Editing a nanobody against an Actinomycetes inclusion body protein

The target was an inclusion body protein from Actinomycetes, or possibly one domain of it: MATDVRLVRLYVSSFVNGTEDDTPNVVGGNPNSPFHLMLQADASAQAGDNKYAYTLIISARSTSGSTTTFAPQTHNEQAGVPALDWSKVTPGANNGYTKQSTYQINASDFQANGLYEFIGVLRLGDGSVSTVRSNEFFIA

The starting binder was a nanobody, numbered here sequentially along its chain: QLQLVESGGGLVQAGGSLRLSCTASGSTSLMGWFRQGPGKEREFVAVINSNGGRKYYVDSVKGRFTISRDNAKNTLYLQMNSLKSEDTAVYYCAAKGKGPGSNFYWGKGTRVTVSS

Computed backbone of the complex, before any changes:
């Protein structure tokens, strides 16, 4: 209720829209497989109807002392724009918008045998901020 | 806050075996073993997912070490066979609590010394 655009969930999986997975880069025993980061967000009807601009920053960090070369990803986007994976919660109704986005992640951006998490930060033009952390995961 | 207590370290002859244990104070998801040898950085040894279905090992221990867990006892194991002098290290248990955004916690370690 506090913000007009809100991050709801961030998680990794071996598969697009798969279930949350703490070892996402090992499909069929192969540690070099790409894996996927899923992001869920909501927007109020006002924010989506008026296409409120926001900045979304997705970053990664090690939780085990390993290193990552995953550069922070900055997205300057607008709520409610269908090309940005926003859709109405209910078509034809005034009950807001939901975002379902998937990002393919290269395991090579992460030092193998380490523990990591992603952090999402979304900032609206009025200065309000929403944050979310992913599950911590192991890169084989 | 999750507490982790390792045990089972000691002095062992090359070619010998040891079994390490780590008991967690609560339910865990991903658990693993890391080690730090003299003058070296901490390195990954093995990891096991919450139901035990996925296990991963550093190449240098494959075929010699086996990770397992007993969720009823909140306990993680590392069976170490055919030990070599390069396995000498302090072994640390690491575990993630259950639920999204849970932290990883680390034990204080247990020392393993492999003598010729």
């Amino acid at each position: 209720m506090a913000t007009d655009v809100r991050l709801v969930r961030l998680y990794v999986s071996s598969f697009v829209n798969g279930t949350e997975d703490d070892t996402p880069n090992v499909v069929g025993g192969n540690p070099n497989s790409p894996f996927h980061l899923m992001l869920q967000a909501d927007a109020s009807a006002q924010a989506g109807d008026n296409k409120y601009a926001y900045t979304l920053i997705i970053s990664a960090r090690s939780t085990s002392g390993s290193t990552t070369t995953f550069a922070p990803q900055t997205h300057n986007e607008q709520a409610g724009v269908p090309a940005l994976d926003w859709s109405k919660v209910t078509p034809g109704a005034n009950n807001g918008y939901t975002k379902q986005s998937t990002y393919q992640i290269n395991a090579s951006d992460f030092q193998a045998n380490g523990l990591y998490e992603f952090i999402g930060v979304l900032r609206l033009g009025d200065g309000s901020v929403s944050t979310v952390r992913s599950n911590e995961f192991f890169i084989a | 806050q999750l507490q982790l207590v390792e045990s089972g370290g000691g002095l062992v002859q090359a070619g010998g075996s040891l079994r390490l244990s780590c008991t967690a104070s609560g339910s865990t998801s991903l658990m693993g073993w890391f080690r730090q040898g003299p003058g070296k950085e901490r390195e990954f040894v093995a990891v096991i997912n919450s139901n035990g279905g996925r296990k991963y090992y550093v190449d240098s221990v494959k075929g010699r070490f086996t990770i397992s867990r007993d969720n009823a006892k909140n306990t993680l194991y590392l069976q170490m066979n055919s030990l070599k002098s390069e396995d000498t290290a302090v072994y640390y248990c690491a575990a993630k609590g259950k639920g999204p955004g849970s932290n990883f916690y680390w034990g204080k370690g247990t020392r393993v010394t492999v003598s010729s």

Every structure and binding outcome described here was computed rather than measured.

The first candidate, with L30N, R54S and F104Y, was expected to bind less avidly than the starting design. Binder L30 had rested against target D22, while binder R54 had formed a salt bridge with target D21 and a hydrogen bond to the backbone of target T23. Binder F104 had lain against target L115 and E136, with its backbone hydrogen-bonded to E136. The edited binder could not be placed reliably, and this candidate alone could not show which edit was responsible.

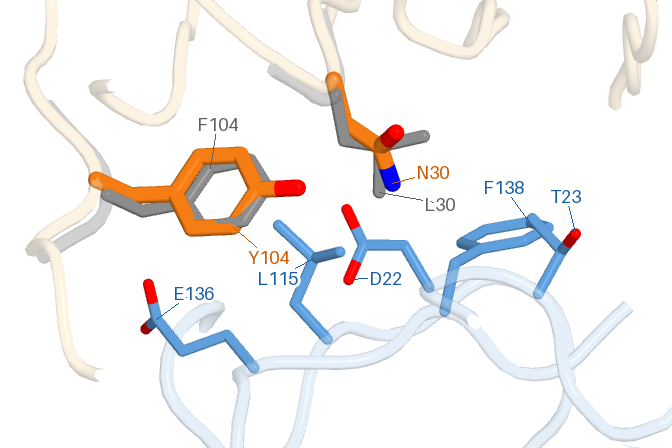
Binder edits F104Y and L30N, with old side chains in gray, new ones in orange, and target D22, T23, L115, E136 and F138 in blue. Throughout, dashed lines are the polar contacts of just the one model drawn; some don't hold up in repeat predictions, and the text doesn't count them.

Carrying F104Y alone, the second candidate formed a weaker predicted interaction than the starting design. Its position on the target was also uncertain. Tyrosine adds only a hydroxyl to phenylalanine, but burying that group without a partner is costly, so it may have suited the greasy surface of target L115 poorly.

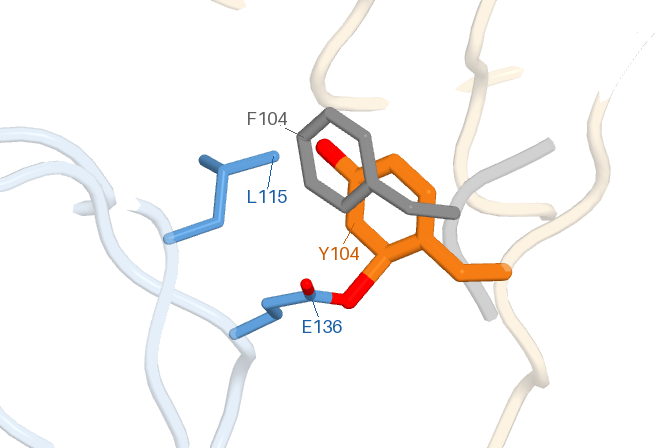
Binder edit F104Y beside target L115 and E136.

According to the structural model, S29R, V47F and K96H together left binding about the same. Binder S29 had only grazed target D22, whereas R29 formed salt bridges with target E20 and D22. Binder F47 kept valine's contact with target F138 and also reached target L115. However, binder K96 had made a salt bridge with target D22, touched target E136 and hydrogen-bonded to its backbone, and H96 offered only a hydrogen bond to D22. Gains and losses may have cancelled, and the starting design was retained.

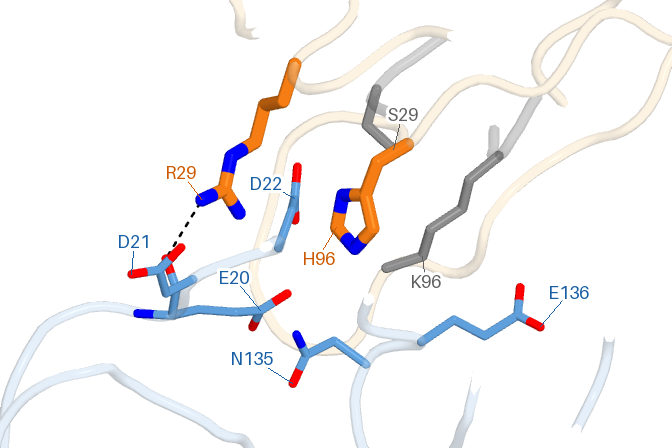
Binder edits K96H and S29R with target E20, D21, D22, N135 and E136.

When S29A and L30G were introduced into the starting design, predicted binding was weakened. No dependable binding arrangement emerged. Both edits trimmed side chains next to target D22, and glycine also makes a backbone more flexible. Losing the leucine contact was a plausible cause, although the two edits were not separated.

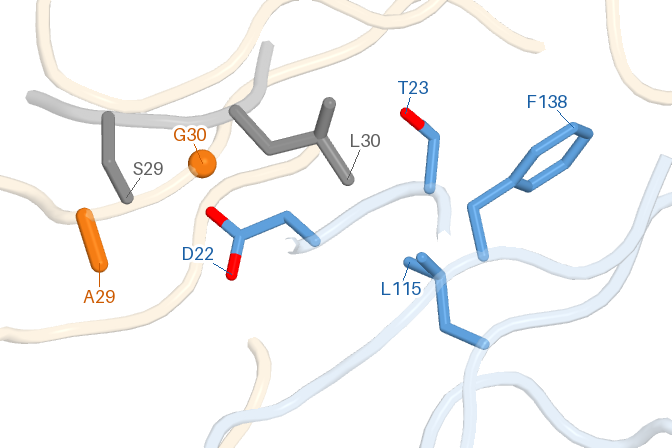
Binder edits L30G and S29A with target D22, T23, L115 and F138.

The candidate with L30K alone was expected to bind less avidly than the starting design. A lysine near the acidic target D22 could in principle form a salt bridge, yet the model found no convincing placement for this binder. Leucine's branched, nonpolar shape probably mattered more here than an opposite charge.

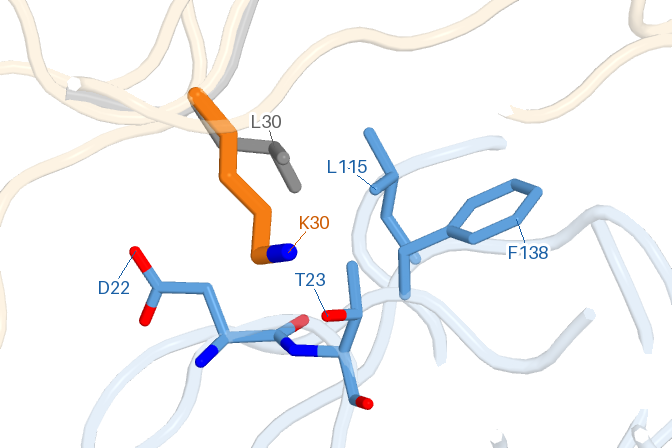
Binder edit L30K, laid onto the earlier design's pose, with target D22, T23, L115 and F138.

With S29R, V47A and Y56S, the next candidate formed a weaker modelled interaction than the starting design. Binder V47 and Y56 had both leaned on target F138, and Y56 had also met target V26. The new contacts could not be read with confidence. Since S29R had appeared earlier without a net penalty, shrinking the two side chains around F138 seemed the likelier cause.

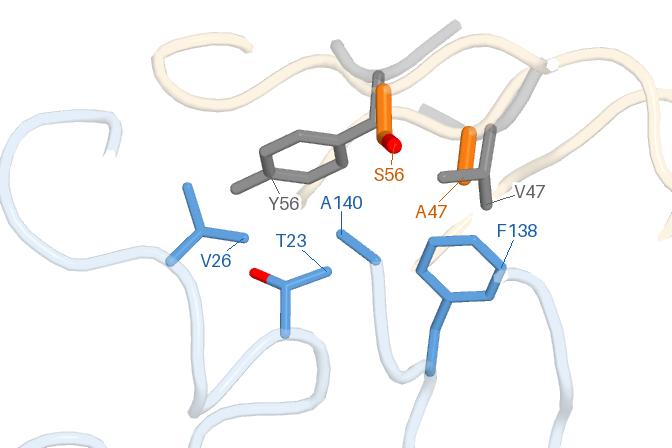
Binder edits Y56S and V47A with target T23, V26, F138 and A140.

In the model, S29N left binding essentially unaffected. Like serine, the asparagine only brushed target D22. Elsewhere, binder K96 lost its hydrogen bond to the backbone of target E136, at no evident cost. The starting design remained the best design so far.

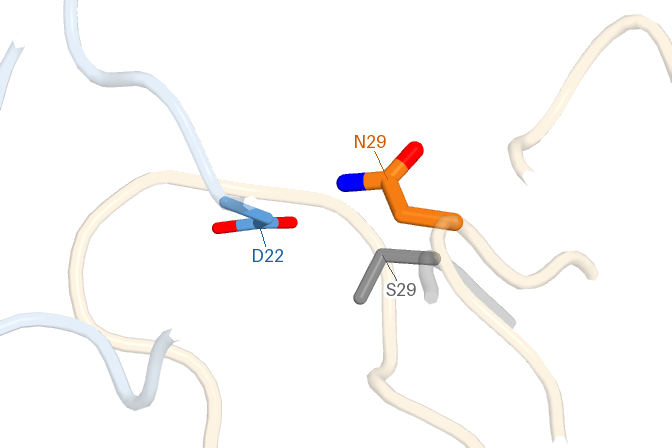
Binder edit S29N beside target D22.

When V47L was introduced into the starting design, predicted binding was greatly improved. Binder L47 lay against target F138, just as valine had, so no new partner accounted for the gain. Leucine reaches one carbon farther and may have fitted the aromatic ring more snugly. The still larger phenylalanine had been tried only alongside other edits, which left its own effect unknown. V47L was carried forward.

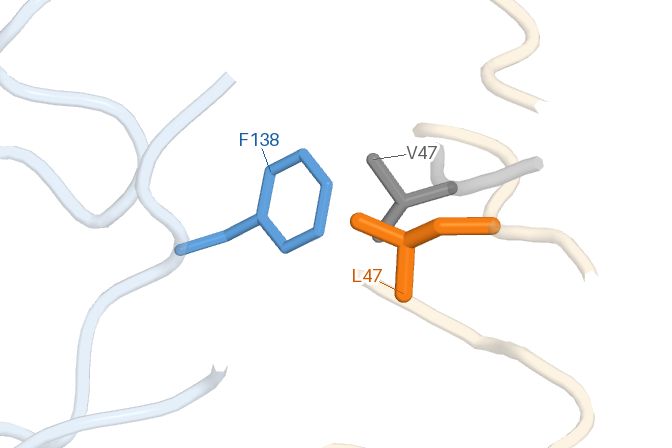
Binder edit V47L beside target F138.

The candidate that added N103S was expected to bind more avidly than the best design so far. Binder N103 had scarcely reached target E136, whereas S103 settled against it. The shorter side chain may have let this binder loop approach the target more closely. N103S was kept alongside V47L.

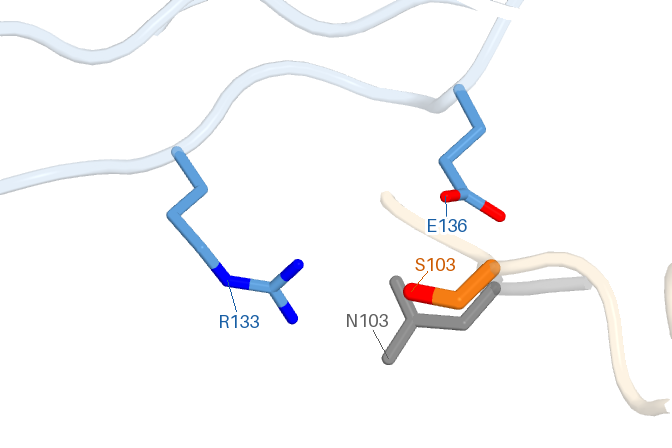
Binder edit N103S with target R133 and E136.

Carrying R54K, the binder formed a predicted interaction that roughly matched that of the best design so far. By this stage, binder R54 no longer showed its original salt bridge and only skimmed target V26 and G29. K54 skimmed V26 alone. Exchanging one positive side chain for another at so marginal a contact apparently mattered little, and the edit was dropped.

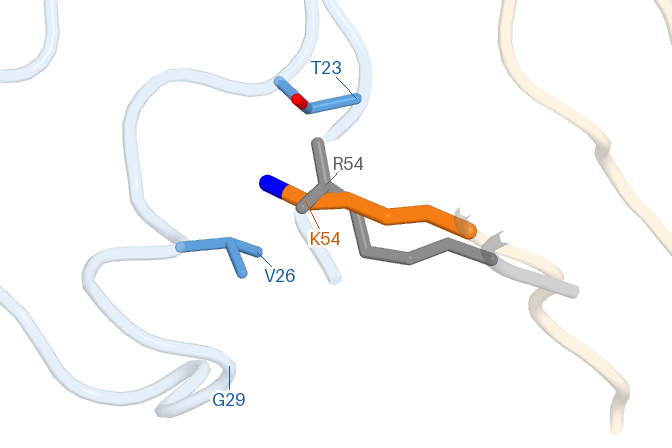
Binder edit R54K with target T23, V26 and G29.

According to the model, G101R made little difference to binding. The backbone of binder G101 had hydrogen-bonded to target E20. R101 lost that bond and made only glancing contact with target V8 and E20, without forming a salt bridge. This suggested that the bond was dispensable or that its loss was offset. Glycine stayed.

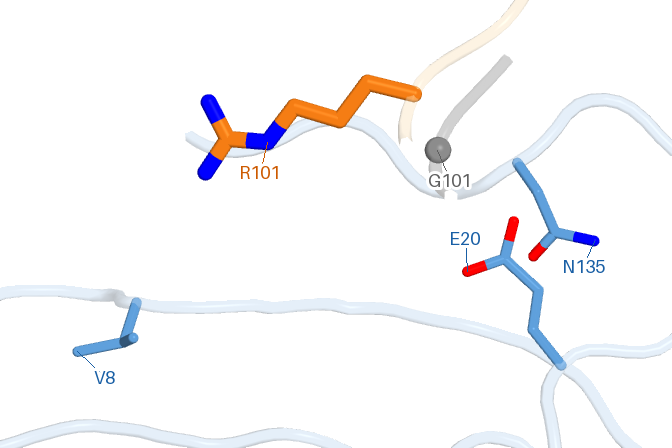
Binder edit G101R with target V8, E20 and N135.

When N51G, K96N and K98R were introduced into the best design so far, computed binding improved. Binder N96 hydrogen-bonded to target D22, replacing lysine's salt bridge and close contact there and giving up its bond to the backbone of target E136. Binder S29, although unedited, gained a hydrogen bond to D22. Binder positions 51 and 98 had no consistent target contact before or after. The shorter asparagine may have allowed two neutral side chains to share the aspartate, but no single edit could be credited. All three were carried forward.

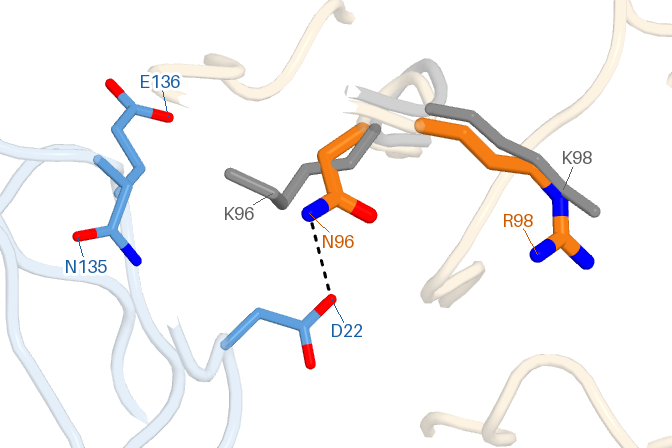
Binder edits K96N and K98R with target D22, N135 and E136.

The candidate with S50R and G53S was expected to bind more avidly than the best design so far. Neither binder position engaged the target steadily in either design, and binder S103 lost its close contact with target E136. The contacts therefore did not explain the gain, though a change in loop shape or overall charge might have contributed. Both edits were kept.

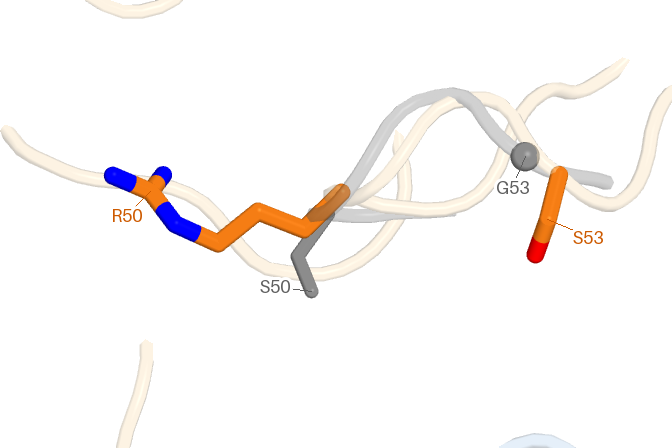
Binder edits S50R and G53S, with no target residue near enough to be drawn.

Carrying S102D, the binder formed a weaker predicted interaction than the best design so far. Binder S102 had shared a backbone-to-backbone hydrogen bond with target E136. D102 lost it and only lightly touched target E20, N135 and E136. A negative charge near two target glutamates was probably repelled, which could have drawn the backbone out of position. The edit was discarded.

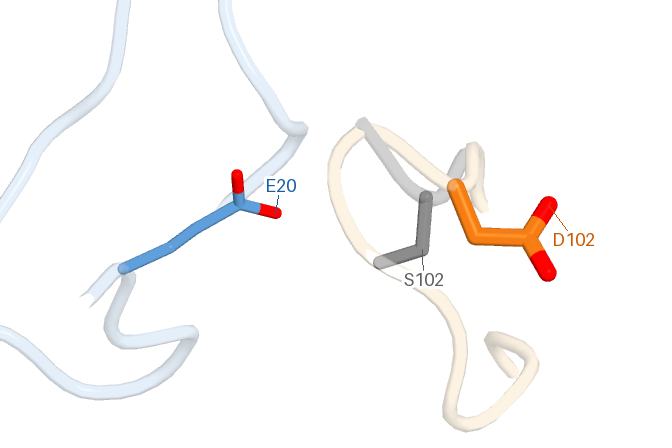
Binder edit S102D beside target E20.

According to the structural model, G101E and S102T together sharply decreased binding. Binder E101 kept the backbone hydrogen bond to target E20, and binder T102 kept the one to target E136, so these contacts did not account for the drop. Repulsion between the new glutamate and target E20 was one possibility. Another was strain from replacing a flexible glycine and adding a branched threonine next to it. Neither edit was kept.

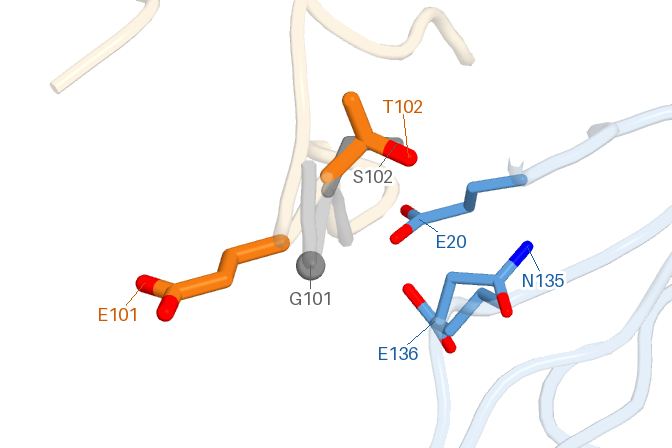
Binder edits S102T and G101E with target E20, N135 and E136.

When L30I, Y56N and G101R were introduced into the best design so far, predicted binding was greatly weakened. Binder L30 had rested on target D22 and T23, binder Y56 had covered target F138 and A140, and binder G101 had bonded through its backbone to target E20. The edited binder had no trustworthy placement. Because G101R alone had been tolerated in an earlier design, suspicion fell on the lost aromatic ring at position 56, the altered branching at position 30, or both. These edits were set aside.

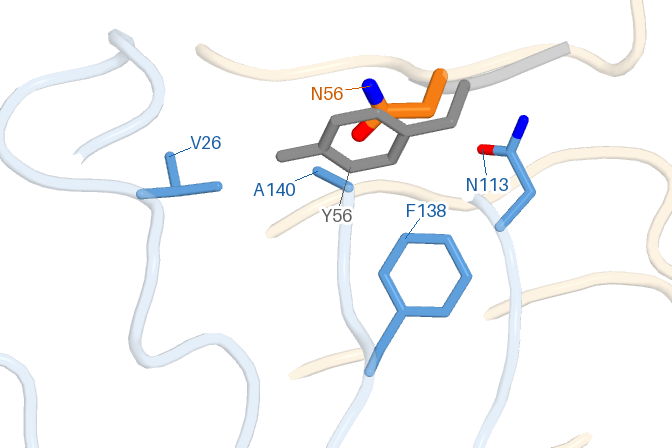
Binder edit Y56N with target V26, N113, F138 and A140.

The best design overall was the candidate that added S50R and G53S to V47L, N103S, N51G, K96N and K98R. It had a confidently modelled interface and was predicted to bind far better than the starting design. Its sequence was: QLQLVESGGGLVQAGGSLRLSCTASGSTSLMGWFRQGPGKEREFVALINRGGSRKYYVDSVKGRFTISRDNAKNTLYLQMNSLKSEDTAVYYCAANGRGPGSSFYWGKGTRVTVSS

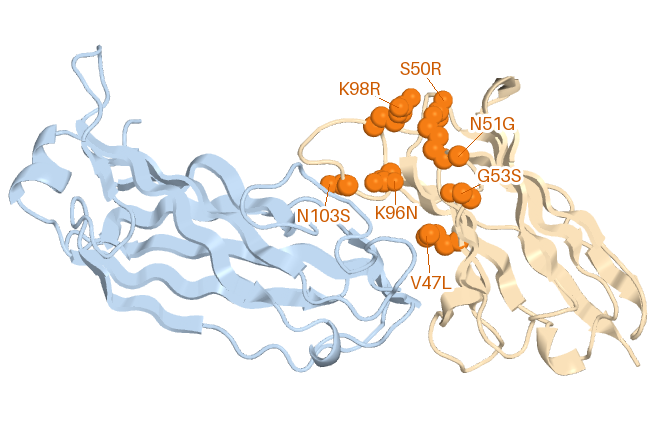
The whole final complex, with the target in pale blue, the binder in pale orange and the side chains that differ from the start as orange spheres.

Taken together, the predictions favored a binder that covered target F138 and L115 with nonpolar and aromatic side chains. Binder F44, L47 and Y56 gathered around F138, while binder F34, F104 and W106 met L115. Leucine at position 47 gave the clearest gain from a single edit, and phenylalanine was preferred to tyrosine at 104. Candidates with smaller side chains at 47 or 56 fared worse, though always with other edits present. Binder F34, F44 and W106 were never varied, so their importance was inferred from contacts alone.

At target E20, D22 and E136, the favored design relied on hydrogen bonds, made by the small, neutral side chains of binder S29 and N96 and the backbones of binder G101, S102 and F104. Serine was preferred to asparagine at binder position 103. Simply adding positive charge beside these acids brought no net predicted gain. The predictions argued for keeping leucine at binder position 30, since every candidate that replaced it fared worse, and for avoiding acidic side chains at binder position 102 and probably 101, where they would face the target's own negative charges.